An arginine sits at the end of a β-strand in the target, a universal stress protein from Pseudomonadota. Beside that strand lies a helix bearing both leucines and charged residues, and together they form most of the site for a 73-residue minibinder.

Target sequence: MFKHLLIPTDGSELSKEAVRSGIRLAHELGAKVTALYVMPDYNALIYGAEALLTINAAEFDAHVQKYADKALHFVEHLAREQNVPCATVRTASASIYRAIVKQAQDLDCDLICMASHGRKGISELLLGSETQKVLTHSSIPVLVHRAVPKEREKT

Starting binder: MTPLEQAEKLFDILIRMHKEDGIKVPGLTILDKETGKRHTFEIILYGEEDEDEEENESILRYEEDGEIHEIRR

At the start, the binder's first helix lies against target Phe2, Arg24, Leu25, Glu28 and Leu29, while its first strand runs along the target from Pro141 to that arginine, Arg146. All structures and changes in binding described here come from computation, and none has been measured.

Trial 1 makes K24D, and predicted affinity increases. Binder Lys24 only grazes target His145, whereas Asp24 hydrogen-bonds to it through the backbone and meets Arg146 with both a backbone hydrogen bond and a salt bridge. Binder Leu14 also reaches target Leu143. Removing a positive charge near the arginine plausibly lets the strands settle together. The edit is kept.

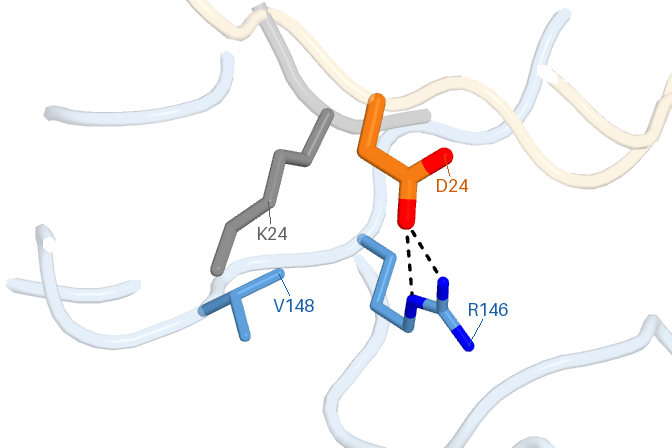
K24D near target Arg146 and Val148, with the old binder laid onto the new pose, the old side chain gray, the new one orange and target residues blue. Here and below, any dashes link polar atoms that lie close in one sampled model; some don't hold up in repeat predictions, and the text doesn't count them.

Trial 2, P26F, outperforms the running best in silico. Binder Pro26 rests on target Leu125, His145 and Arg146. Phe26 trades the histidine for Ser116, Gly118 and Val144, and forms a backbone hydrogen bond with Val144. The gain may come from the larger ring, from restoring the backbone NH that proline lacks, or both. Phe26 is carried forward.

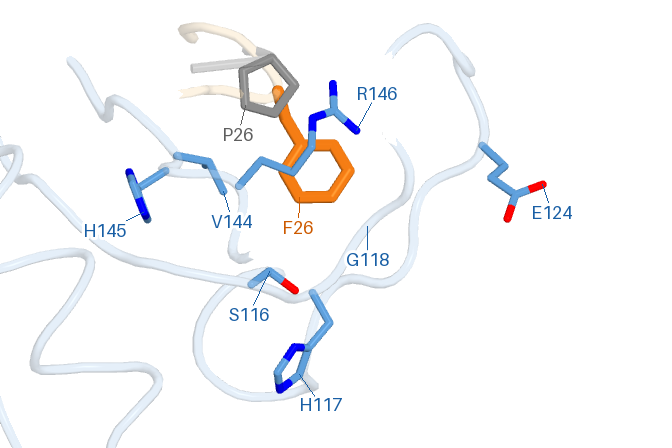
P26F among target Ser116, Gly118, Val144, His145 and Arg146.

With T29Q in trial 3, predicted binding is essentially unchanged. Either binder residue touches target Leu135 and pairs with the backbone of Val142, a bond that needs no particular side chain. Thr29 stays.

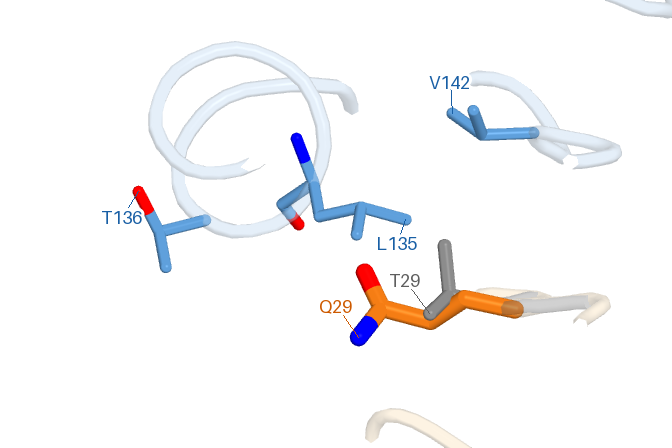
T29Q beside target Leu135, Thr136 and Val142.

Trial 4 introduces G27P, at a large predicted loss. Binder Pro27 keeps glycine's backbone hydrogen bond with target Val144 and adds packing there, but binder Phe26 loses its packing against Val144, and Asp24 its bond to target His145. Proline's constrained backbone probably distorts the paired strand. The edit is dropped.

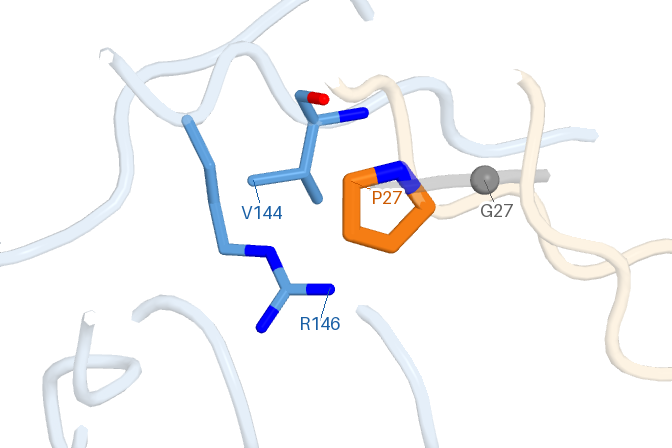
G27P next to target Val144 and Arg146.

In trial 5, L10F is predicted to be deleterious. On the binder helix, Leu10 fits against target Phe2, Leu25 and Leu29. Phe10 gives up Leu29 and reaches Met1 and Leu143, while binder Ile13 and Leu14 both lose packing. The ring seems to make room at its neighbours' expense, and Leu10 is retained.

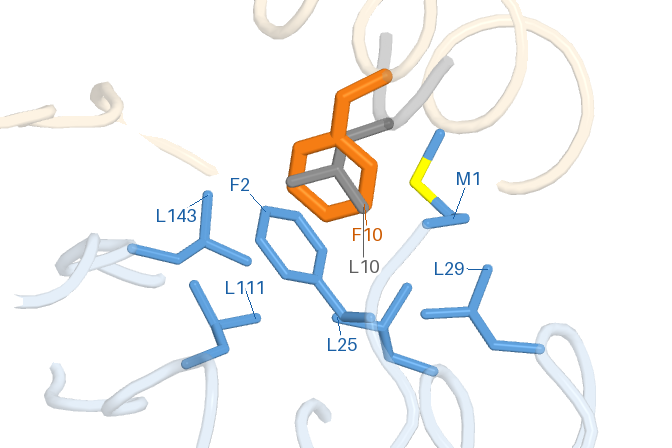
L10F among target Met1, Phe2, Leu25, Leu29 and Leu143.

Trial 6 makes I30F, and predicted affinity decreases. Binder Ile30 sits on target Pro141; Phe30 also touches Phe2, but farther along the strand binder Asp24 loses its bond to target His145. The added bulk may shift the strand, so an extra contact need not be a benefit. Ile30 remains.

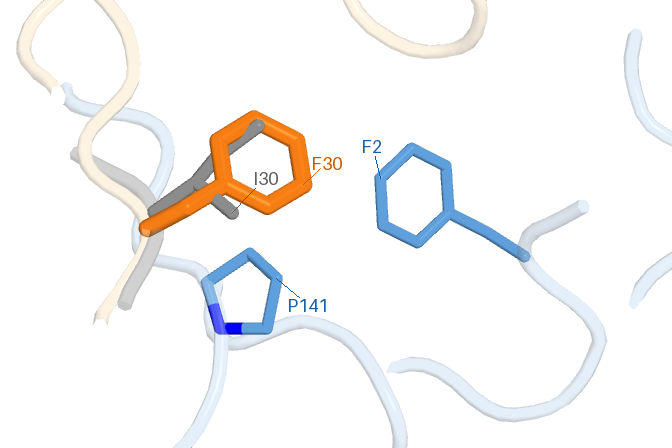
I30F with target Phe2 and Pro141.

E42Q, in trial 7, is predicted to be neutral. This position on the binder's second strand has no lasting contact with the target as either glutamate or glutamine, which fits its indifference to charge. The edit is not kept.

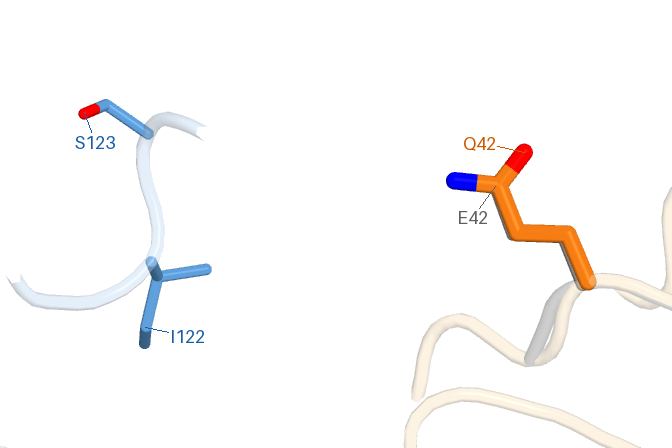
E42Q near target Ile122 and Ser123.

Trial 8 tests D24Q, leaving predicted binding about the same. Binder Gln24 loses the salt bridge to target Arg146 but keeps the backbone bonds with His145 and Arg146 and adds packing against Val148. This suggests that trial 1 owes more to removing lysine and securing the backbone than to the salt bridge itself. Asp24 stays.

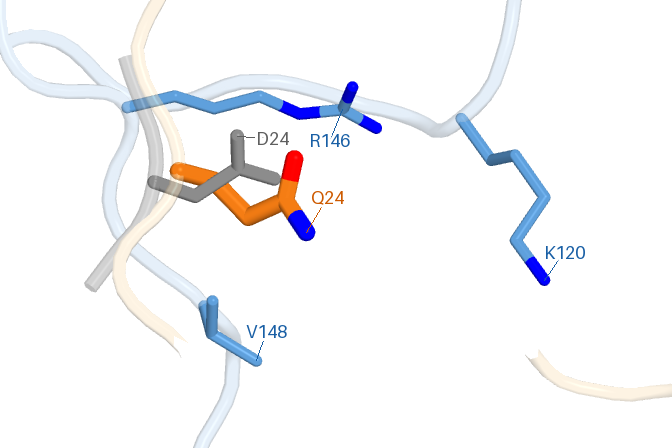
D24Q with target Lys120, Arg146 and Val148.

Trial 9, E42F, underperforms in silico. Like Glu42, binder Phe42 finds no steady partner on the target, and elsewhere binder Leu10 loses touch with target Leu29. The local contacts do not explain the loss. The edit is discarded.

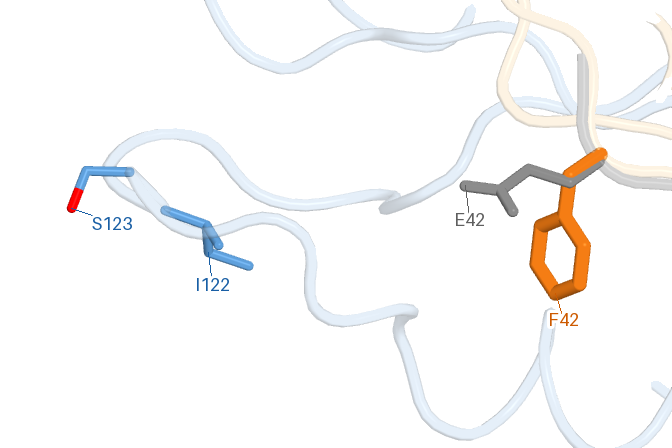
E42F near target Ile122 and Ser123.

T29H in trial 10 brings no clear change in predicted affinity. Binder His29 keeps threonine's contact with target Leu135 and its backbone pairing with Val142. Threonine, glutamine and histidine thus fare alike, and the running best keeps Thr29.

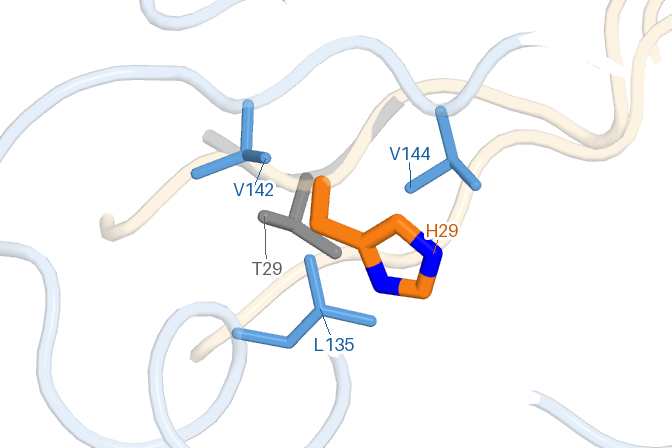
T29H beside target Leu135, Val142 and Val144.

Trial 11 combines Q6M+I13F on the binder helix, and predicted binding is improved. Binder Gln6 lies against target Phe2, whereas Met6 only brushes Phe2 and Pro141. Binder Phe13 retains isoleucine's contacts with target Glu28 and Leu29 but leaves Leu25, which binder Leu14 now meets. Binder Val25 also gains packing and a backbone bond with target Arg146. The binder may seat more snugly overall, though neither edit can be credited alone. Both are carried forward.

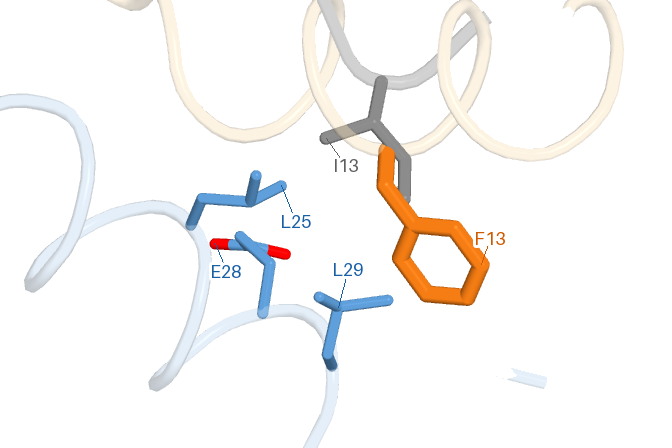
I13F facing target Leu25, Glu28 and Leu29.

In trial 12, V25E+R38Q performs about as well as the running best in silico. Binder Glu25 keeps the backbone bond with target Arg146 and adds a salt bridge, but loses valine's contact with Val148. Binder Arg38 hydrogen-bonds to the backbone of target Leu135, Thr136 and Ser138, while the shorter Gln38 reaches only Leu135. The effects may cancel, or both may be small. Neither edit is kept.

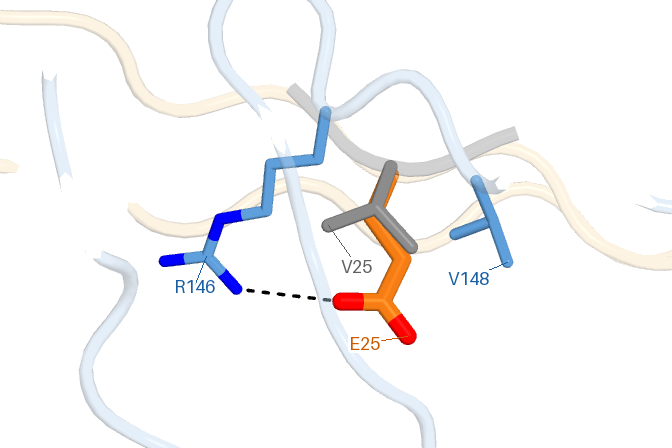
V25E beside target Arg146 and Val148.

Trial 13 makes I23N, and predicted affinity holds level. Binder Ile23 leans on target Glu153, while Asn23 merely skims Val148. Packing against this target loop appears to contribute little. Ile23 remains.

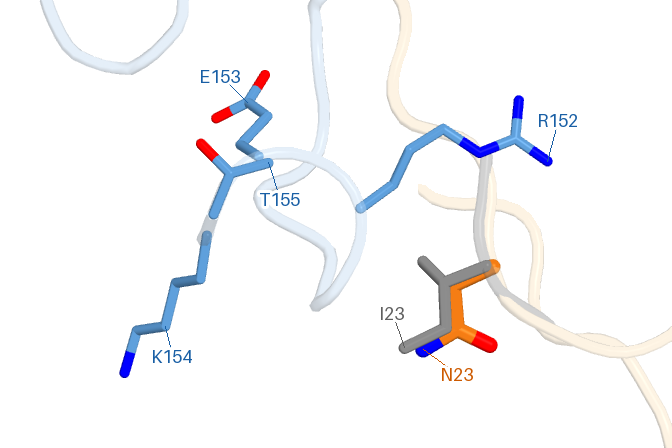
I23N near target Arg152, Glu153, Lys154 and Thr155.

For G27W, trial 14 shows neither a predicted gain nor a loss. Binder Trp27 preserves the backbone bond with target Val144 and adds packing against Leu127, Val144 and Arg146. There is evidently room for a large side chain in the model, so proline's penalty more likely reflects its backbone than its size. Gly27 stays.

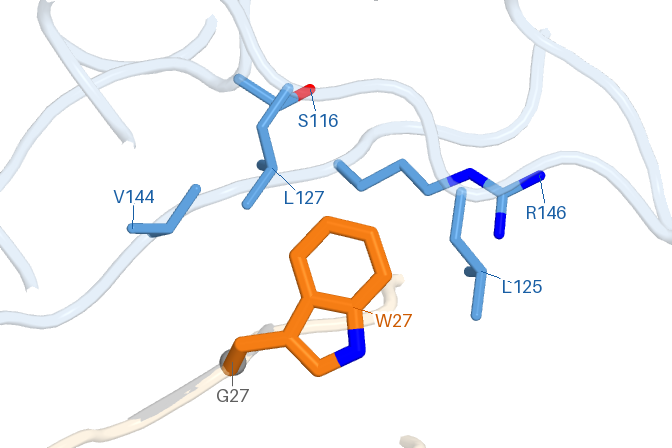
G27W among target Ser116, Leu125, Leu127, Val144 and Arg146.

With L14V+L28M in trial 15, predicted binding is reduced. Binder Leu14 spans target Leu25 and Leu143, but the shorter Val14 holds neither. Binder Met28 touches Leu143 just as Leu28 does, and binder Val25 loses its hold on target Arg146. A gap at position 14 is a plausible cause, although the paired edits cannot be separated. Both are dropped.

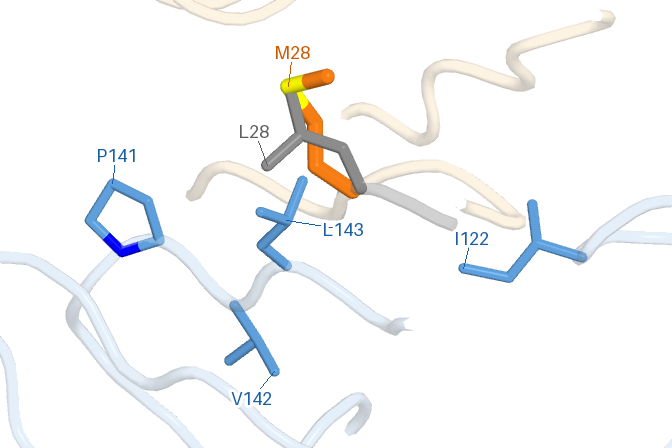
L28M with target Ile122, Pro141, Val142 and Leu143.

Trial 16, I23E, is predicted to be neutral. Binder Glu23 gives up isoleucine's contact with target Glu153 and makes no stable replacement, again suggesting that this contact is dispensable. The edit is not kept.

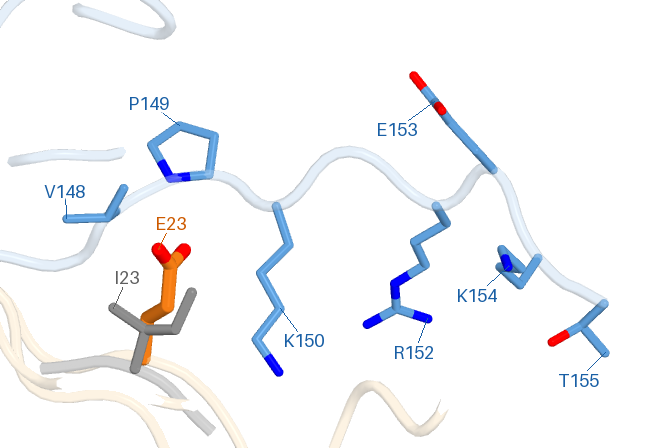
I23E near target Val148, Lys150, Arg152 and Glu153.

The best design overall is that of trial 11, carrying Q6M+I13F+K24D+P26F. It shows a large predicted gain over the start, and its interface is modelled with confidence.

Final binder: MTPLEMAEKLFDFLIRMHKEDGIDVFGLTILDKETGKRHTFEIILYGEEDEDEEENESILRYEEDGEIHEIRR

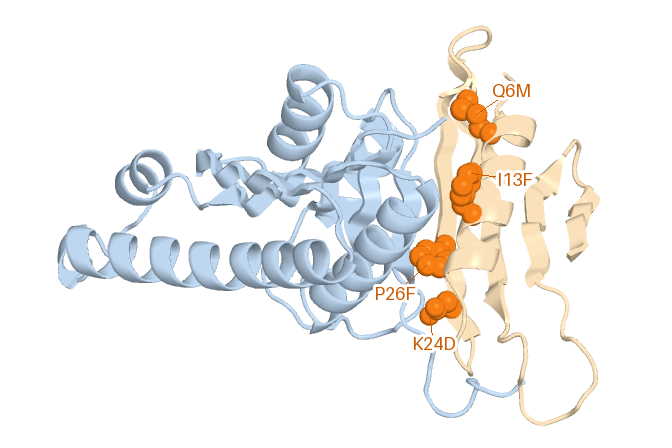
The whole final complex, with the target pale blue, the binder pale orange and side chains that differ from the start as orange spheres.

Against this target, the predictions favor a binder strand that pairs backbone to backbone, with binder positions 25, 27 and 29 meeting target Arg146, Val144 and Val142. Proline is best avoided at 26 and 27. Position 26 prefers phenylalanine, which in the final model lies against target Ser21, Leu143 and His145, and position 24 does better with aspartate or glutamine than with lysine. Positions 23 and 29 tolerate the polar replacements tried, and 27 accepts glycine or tryptophan.

Around that strand, the predictions favor hydrophobic side chains of fitting size: binder Leu10 on target Phe2, Leu25 and Leu111, binder Leu14 and Leu28 on target Leu143, and binder Ile30 on target Pro141. Binder Phe13, tested only together with Met6, covers target Glu28 and Leu29. At the rim, the final model has salt bridges from binder Arg16, Glu20 and Glu42 to target Glu28, Arg24 and Arg146 respectively, though no trial shows them to be required. Phenylalanine at binder 10, 30 or 42 is disfavored, as is valine at 14 combined with methionine at 28.